# Nanobody mutations against an ACB domain-containing protein

The target is an ACB domain-containing protein: MSLDNRFQKVADEIRRLKTKPDDEDLLEIYGLYKQATMGDINRDRSLLSIEDLKGRAKWEAWHLMKGIKQDEAKEQYIYKAQKLIEEIGLK

Starting nanobody, numbered sequentially along the chain: QVQLQESGGGLVQAGGSLRLSCVASGRDASSRSMVWFRQAPGKERKFVAAIIGGFIMYAESVKGRFTISRDNAKNTVHLQMNSLKPEDTAVYYCHSFRILDEDGYWGKGTQVTVSS

Folding the sequences together gives this model.
């Protein structure tokens, strides 16, 4: 199975987790997903509303991944997503 | 359901220090994002510091003076406040949420008063 197919498979499975992951795990897989699909973040943190603390956390999670190549981000996403699936289980 | 209790407020002279605590209890109290807000009389509640999924954030007005930290074993978040100024006078509230939930929980607040 190709890297892209493995990535898409776990991305689909993540939506079927039995329970919501904690915020740390959620933000990690969010950042890896954005890096894998969109590459480096192209907005400065100063351009986001500071009043939206959730949005700022998502921005930080994506920004943390800056510089990771998209294929590497896919591999890291697959690894982390599989660990969450093992821990939480699917519906 | 989560209950939050702040403590550690009080009266302190400018330049002094205080350490606030916010203890979370109840079902699903662990692994939540925690935020400190403050509200001066007649003013809007303002963000102070946060731990959100492991990311630490500060309002510009408190950077270098305040430090947020977490003790997961005790479900407690602390706010160490150094070099206090009169403009830090406010009721300090902790707020607890999970990113995927629409609602969070608020504490009742603890008063901090910084005299000149």
């Amino acid at each position: 199975m190709s890297l892209d197919n493995r990535f898409q498979k776990v991305a689909d499975e993540i939506r079927r987790l039995k329970t919501k992951p904690d915020d740390e795990d959620l933000l990690e897989i969010y950042g890896l997903y954005k890096q894998a699909t969109m590459g480096d973040i192209n907005r400065d943190r100063s351009l986001l509303s500071i009043e939206d603390l959730k949005g700022r956390a998502k921005w930080e999670a994506w920004h943390l991944m800056k510089g990771i190549k998209q294929d590497e981000a896919k591999e890291q996403y697959i690894y982390k997503a599989q660990k969450l699936i093992e821990e939480i289980g699917l519906k | 359901q989560v209950q939050l209790q702040e403590s550690g407020g009080g009266l302190v002279q400018a330049g002094g220090s205080l350490r606030l605590s916010c203890v979370a209890s109840g079902r699903d109290a662990s692994s939540r994002s925690m935020v400190w807000f403050r509200q001066a009389p007649g003013k809007e509640r303002k963000f102070v510091a946060a731990i959100i999924g492991g990311f630490i954030m500060y309002a510009e007005s408190v950077k270098g003076r305040f430090t947020i930290s977490r003790d997961n074993a005790k479900n407690t978040v602390h706010l160490q406040m150094n070099s206090l100024k009169p403009e830090d006078t406010a009721v300090y509230y902790c707020h607890s949420f999970r990113i995927l939930d629409e609602d969070g929980y608020w504490g009742k607040g603890t008063q901090v008063t910084v005299s000149s």

All structures and outcomes here are computed predictions, with nothing measured in a laboratory.

## I52T and R98N

With I52T in CDR2 and R98N in CDR3, predicted affinity decreases, and the starting design remains the parent sequence. Binder Ile52 rests against target Leu53 and Ala57, while binder Arg98 hydrogen-bonds to the backbone of target Lys20 and Pro21. The candidate has no reliable modelled pose, and the effects of the mutations cannot be separated.

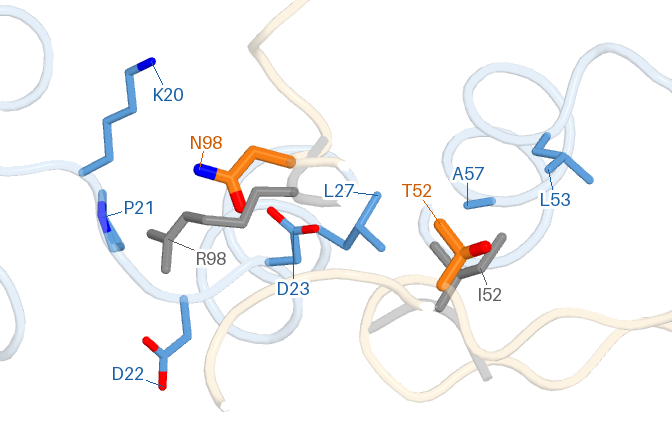
R98N and I52T near target Lys20, Pro21, Leu53 and Ala57, with old side chains gray, new ones orange and target residues blue. The close-ups each come from a single predicted structure, whose polar contacts are dashed; a bond that most other predictions lack is treated as absent in the text.

## F55L

F55L, in CDR2, is predicted to bind more weakly and is dropped. Binder Phe55 spans target Leu27, Glu60, Ala61 and Leu64, whereas leucine reaches only Ala57 and Glu60. Binder Met57 also loses target Ala57. The smaller side chain probably covers too little of this largely nonpolar helical surface.

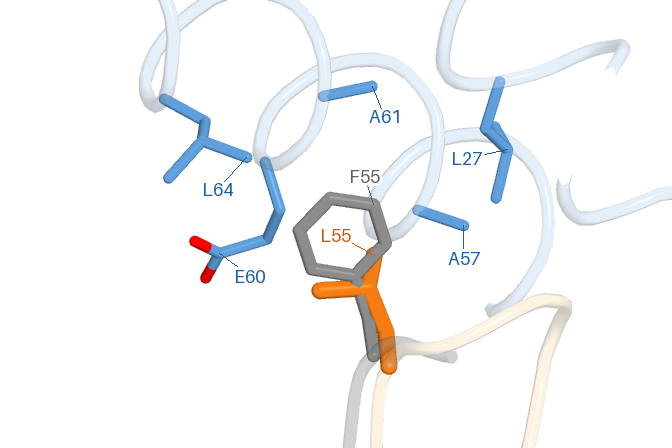
F55L with target Leu27, Ala57, Glu60, Ala61 and Leu64.

## L100V

The CDR3 mutation L100V scores above the parent sequence and is carried forward. Binder Leu100 touches target Lys20 and Leu26 and makes a backbone hydrogen bond to Lys20. Valine keeps only the packing against Lys20, and binder Asp101 loses its salt bridge to that lysine. These losses do not explain the gain.

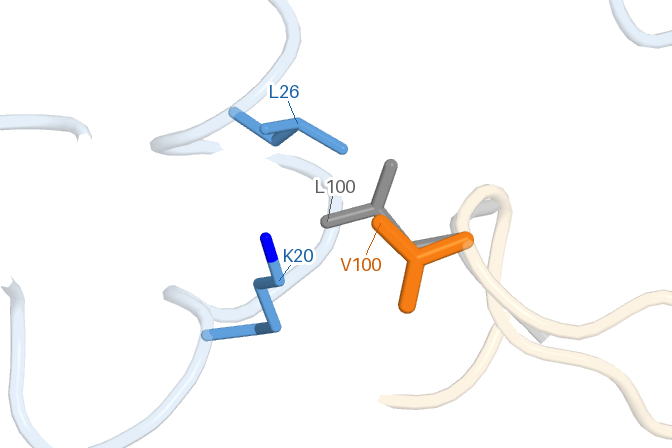
L100V with target Lys20 and Leu26.

## M57F and I99V

Predicted affinity increases when M57F in CDR2 accompanies I99V in CDR3, and both join the parent sequence. Binder Phe57 keeps methionine's contacts with target Arg56 and Ala57 and extends to Glu60. Binder Val99, like isoleucine, sits against target Asp23, Leu26 and Leu27, though it loses a backbone hydrogen bond to Lys54.

Target Asp23 also gains a backbone hydrogen bond with binder Ser31 and a salt bridge with binder Arg98. Either the broader ring or a resettled CDR3 could account for the improvement.

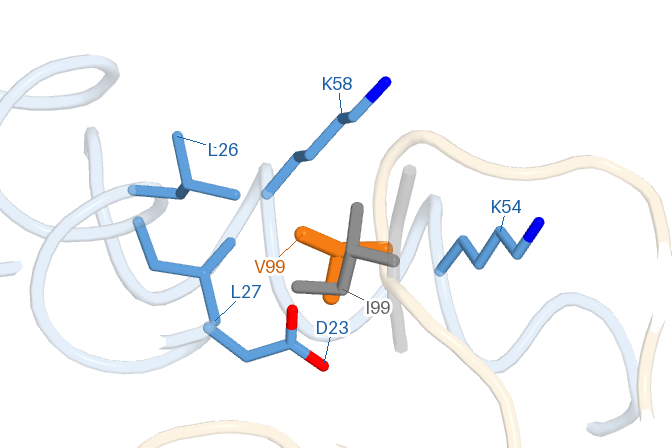
I99V with target Asp23, Leu26, Leu27, Lys54 and Lys58.

## G54R and R98S

The candidate carrying G54R in CDR2 and R98S is predicted to bind more tightly and becomes the parent sequence. Binder Gly54 has no stable contact, but arginine forms a salt bridge with target Glu24, as binder framework Lys74 now does. Binder Ser98 exchanges arginine's salt bridge to target Asp23 and hydrogen bond to Pro21 for hydrogen bonds to Lys20 and Asp23, keeping the backbone bond to Lys54.

Charge pairing and a compact polar side chain may both help, although neither is tested alone. The gain comes despite binder Arg32 now lying near the like-charged target Lys20.

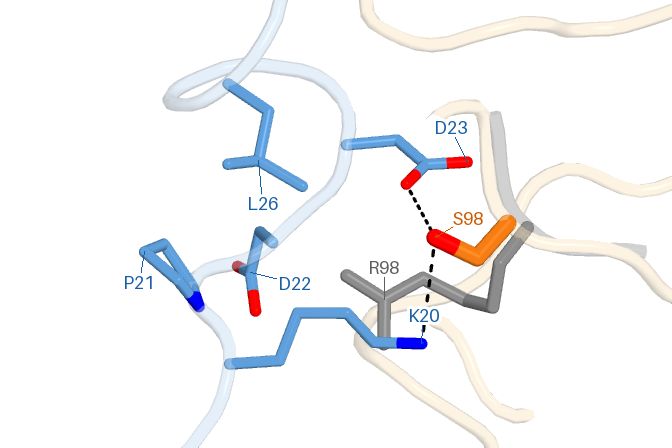
R98S with target Lys20, Pro21, Asp22, Asp23 and Leu26.

## S31K

S31K, in CDR1, leaves predicted affinity essentially unchanged and is not retained. Like serine, binder Lys31 touches target Asp22 and pairs backbone to backbone with Asp23. It adds a hydrogen bond to the backbone of target Lys20, while binder Lys74 loses its salt bridge to target Glu24. The changes may offset each other.

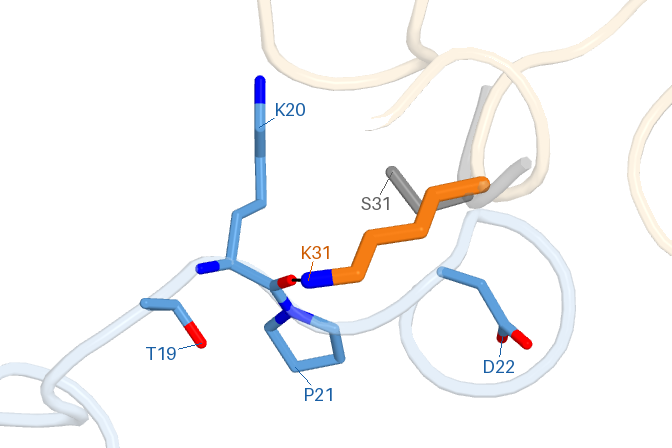
S31K with target Thr19, Lys20, Pro21 and Asp22.

## F55L and S98I

Together, F55L and S98I score far below the parent sequence and are discarded. They remove the binder's ring from target Leu27, Glu60 and Ala61, and its hydroxyl from beside target Lys20 and Asp23. No dependable pose emerges. F55L is unfavorable alone in an earlier background, but its share of this loss is unknown.

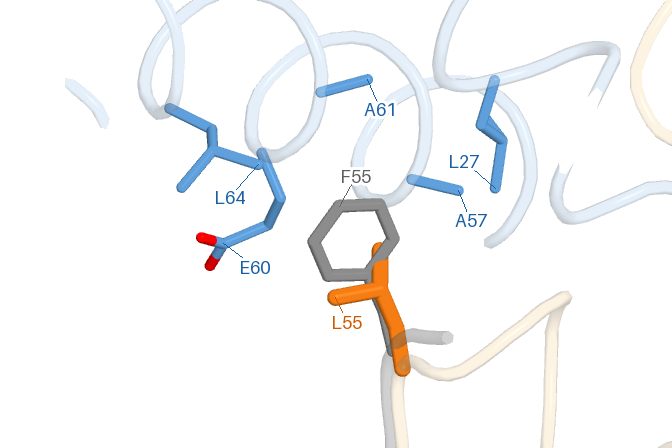
F55L with target Leu27, Ala57, Glu60, Ala61 and Leu64.

## S31E and F55W

Combining S31E with F55W sharply decreases predicted affinity, so the parent sequence stands. Binder Glu31 keeps serine's contacts, and binder Trp55 keeps phenylalanine's while adding target Leu64. The salt bridge from binder Lys74 to target Glu24 disappears, but it also does so with the neutral S31K.

The contacts therefore explain little. Glutamate may be repelled by target Asp22 and Asp23, or tryptophan may be too bulky.

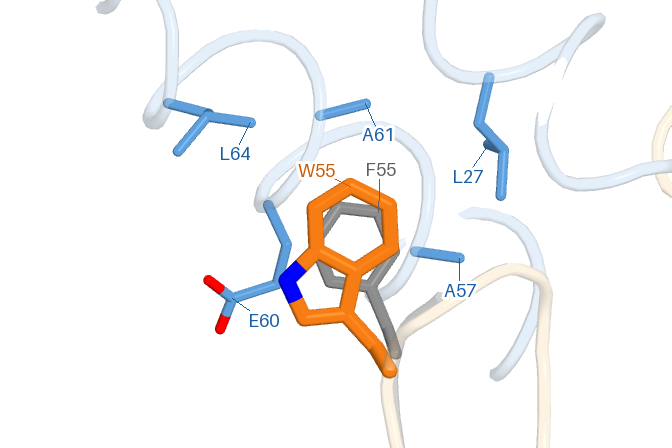
F55W with target Leu27, Ala57, Glu60, Ala61 and Leu64.

## S98E

S98E is predicted to bind much worse and is rejected. Binder Glu98 forms a salt bridge with target Lys20 but gives up serine's hydrogen bonds, including those to Asp23 and Lys54. Binder Val99 also loses target Leu26, and binder Lys74 loses target Glu24. A carboxylate close to target Asp23 plausibly displaces CDR3, costing more than the new ion pair returns.

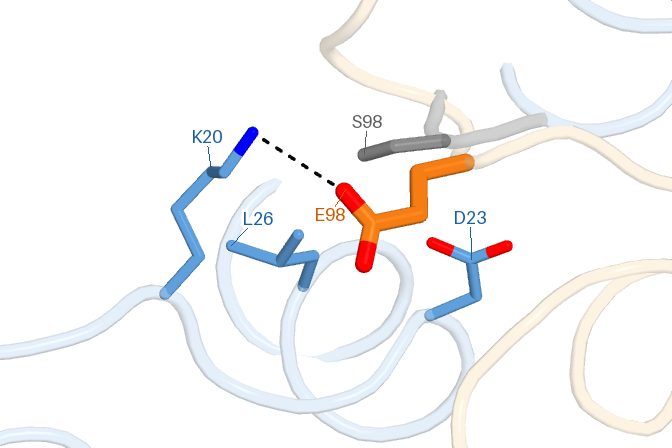
S98E with target Lys20, Asp23 and Leu26.

## S33R

Predicted affinity decreases steeply with the CDR1 mutation S33R, which is not kept. Binder Ser33 hydrogen-bonds to target Asp23 through both backbone and side chain. Arginine could in principle pair with that aspartate, yet the candidate cannot be placed with confidence. The site probably lacks room for a long side chain.

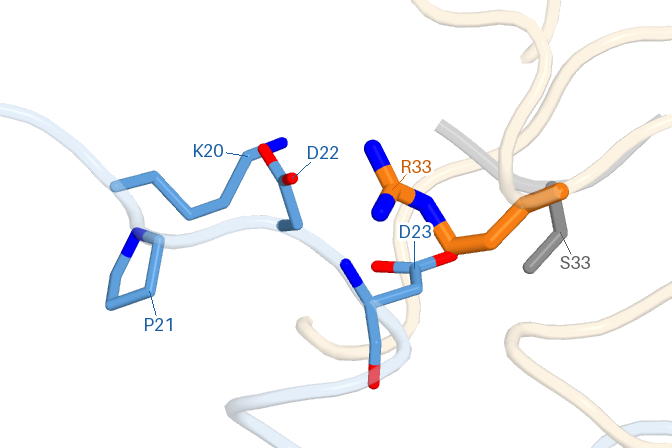
S33R, laid onto the parent sequence's pose, with target Lys20, Pro21, Asp22 and Asp23.

## F57D

F57D scores well below the parent sequence and is set aside. Binder Phe57 lies along target Arg56, Ala57 and Glu60, and aspartate replaces this packing with salt bridges to Arg45 and Arg56. Binder Phe97 gains target Leu53, while binder Ser98 stops packing against target Lys20. Exposed ion pairs seem a poor substitute for nonpolar coverage of this helix.

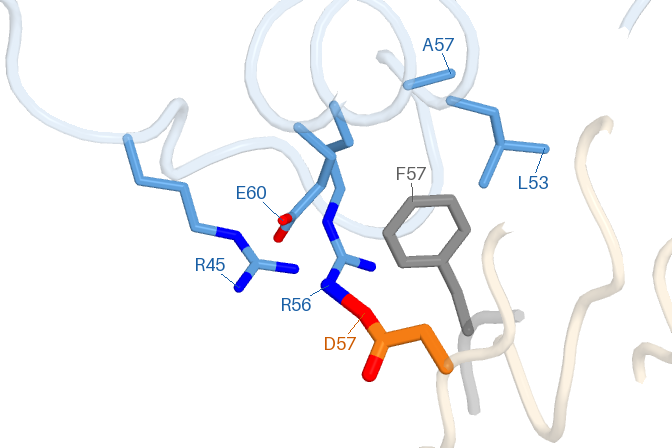
F57D with target Arg45, Leu53, Arg56, Ala57 and Glu60.

## F57L and D101S

With F57L and the CDR3 mutation D101S, the candidate is predicted to bind more weakly, and neither is adopted. Binder Leu57 only grazes target Leu53 and Arg56, in place of the ring's packing. Binder Ser101 makes a backbone hydrogen bond to target Lys54, which aspartate only brushes. Binder Lys74 loses its salt bridge to target Glu24, and binder Ser98 its packing on target Lys20.

Reduced coverage at binder position 57 would agree with F57D, but D101S may contribute.

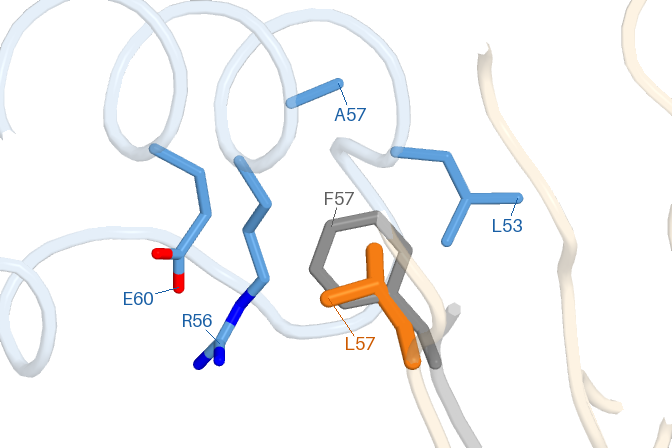
F57L with target Leu53, Arg56, Ala57 and Glu60.

## F97I

F97I, in CDR3, increases predicted affinity and enters the parent sequence. Both side chains lie against target Lys54, so the visible changes are elsewhere. Binder Ala50 and Phe57 now reach target Leu53, and binder Phe55 reaches target Leu64, while binder Ser98 loses its packing on target Lys20 and its hydrogen bond to Asp23. The smaller residue may let CDR2 settle closer to the target.

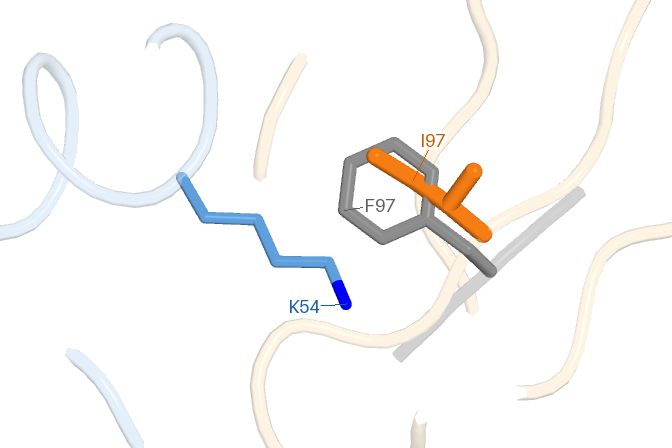
F97I with target Lys54.

## S33K and V99N

The pair S33K and V99N is predicted to bind far worse, leaving the parent sequence in place. Binder Ser33 normally hydrogen-bonds to target Asp23, and binder Val99 nestles against target Asp23, Leu26 and Leu27. The candidate yields no trustworthy pose. Lysine may crowd its site, as inferred for S33R, and a polar amide should suit the leucines poorly, but neither effect is isolated.

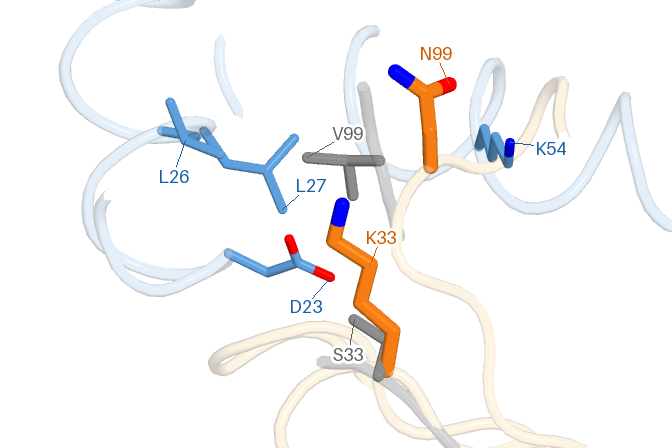
V99N and S33K, laid onto the parent sequence's pose, with target Asp23, Leu26, Leu27 and Lys54.

## F55N

A large decrease in predicted affinity follows F55N, and phenylalanine stays. Binder Phe55 covers target Leu27, Ala57, Glu60, Ala61 and Leu64, of which asparagine retains only Glu60. Binder Ala50 also loses target Leu53, and binder Phe57 loses target Glu60. As with F55L, the smaller residue appears to leave the nonpolar patch uncovered, and polarity probably adds to the cost.

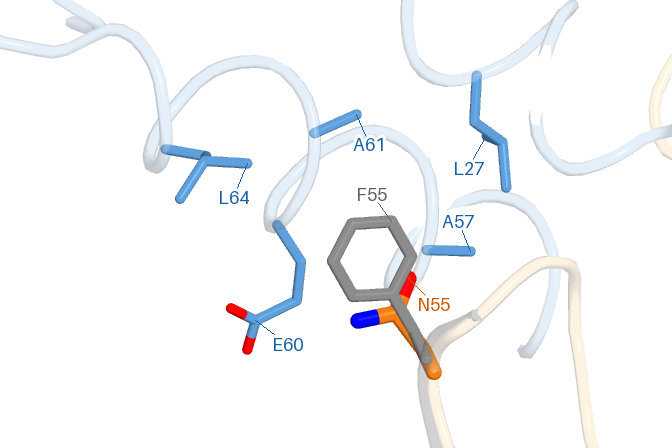
F55N with target Leu27, Ala57, Glu60, Ala61 and Leu64.

## S98I

On its own, S98I scores far below the parent sequence and is not carried forward. Binder Ser98 hydrogen-bonds to target Lys20 and, through its backbone, to Lys54, whereas isoleucine makes only glancing contact with Asp23, Leu26 and Lys54. Binder Phe55 loses target Leu64, and binder Lys74 loses a salt bridge to target Asp22.

A branched, nonpolar residue seems ill suited to this charged site. S98I could thus account for much of the loss in its earlier pairing with F55L.

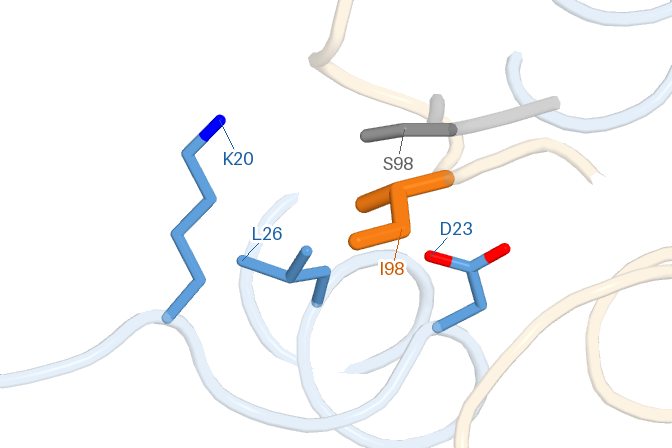
S98I with target Lys20, Asp23 and Leu26.

## E102Q

The CDR3 mutation E102Q scores about level with the parent sequence and is not adopted. Glutamate and glutamine at this binder position both sit at the fringe of target Lys54, so the charge appears to matter little.

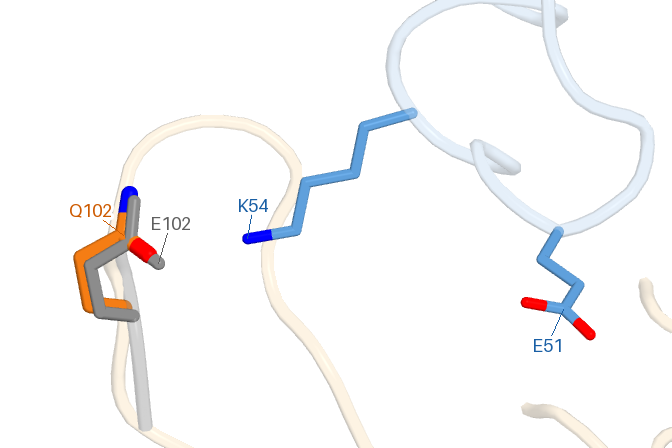
E102Q with target Glu51 and Lys54.

## The final design

The best design is the F97I candidate, which carries G54R, M57F, F97I, R98S, I99V and L100V. It has a confidently modelled interface and is predicted to bind far more tightly than the starting nanobody.

Final sequence: QVQLQESGGGLVQAGGSLRLSCVASGRDASSRSMVWFRQAPGKERKFVAAIIGRFIFYAESVKGRFTISRDNAKNTVHLQMNSLKPEDTAVYYCHSISVVDEDGYWGKGTQVTVSS

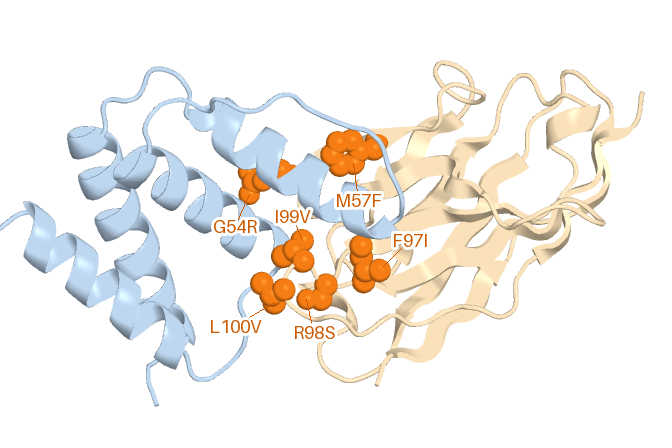
The final complex, with the target pale blue, the binder pale orange and side chains that differ from the start as orange spheres.

## What the predictions favor against this target

The predictions favor nonpolar coverage of the target's helical surface around Leu27, Leu53, Ala57, Ala61 and Leu64. Phenylalanine does best at binder positions 55 and 57, supported by binder Val35, Phe47, Ala50 and Ile52. Candidates with smaller or polar replacements for either ring score lower, as does the one with Trp55, although it also carries Glu31.

In the binder's CDR3, compact side chains are preferred: Ile97 against target Lys54, Val99 against target Leu26 and Leu27, and Val100 beside target Lys20. The evidence for Val99 comes only from paired mutations.

Around target Lys20 and Asp23, the predictions favor small hydrogen-bonding residues, namely serine at binder positions 33 and 98. Long basic residues at 33, and glutamate or isoleucine at 98, are best avoided. Binder Arg54 and Lys74 complement the acidic target Asp22 and Glu24, though their separate value is untested, while binder positions 31 and 102 tolerate lysine and glutamine respectively. A new salt bridge is not enough in itself: with F57D and S98E it displaces packing or hydrogen bonds, and predicted affinity decreases sharply.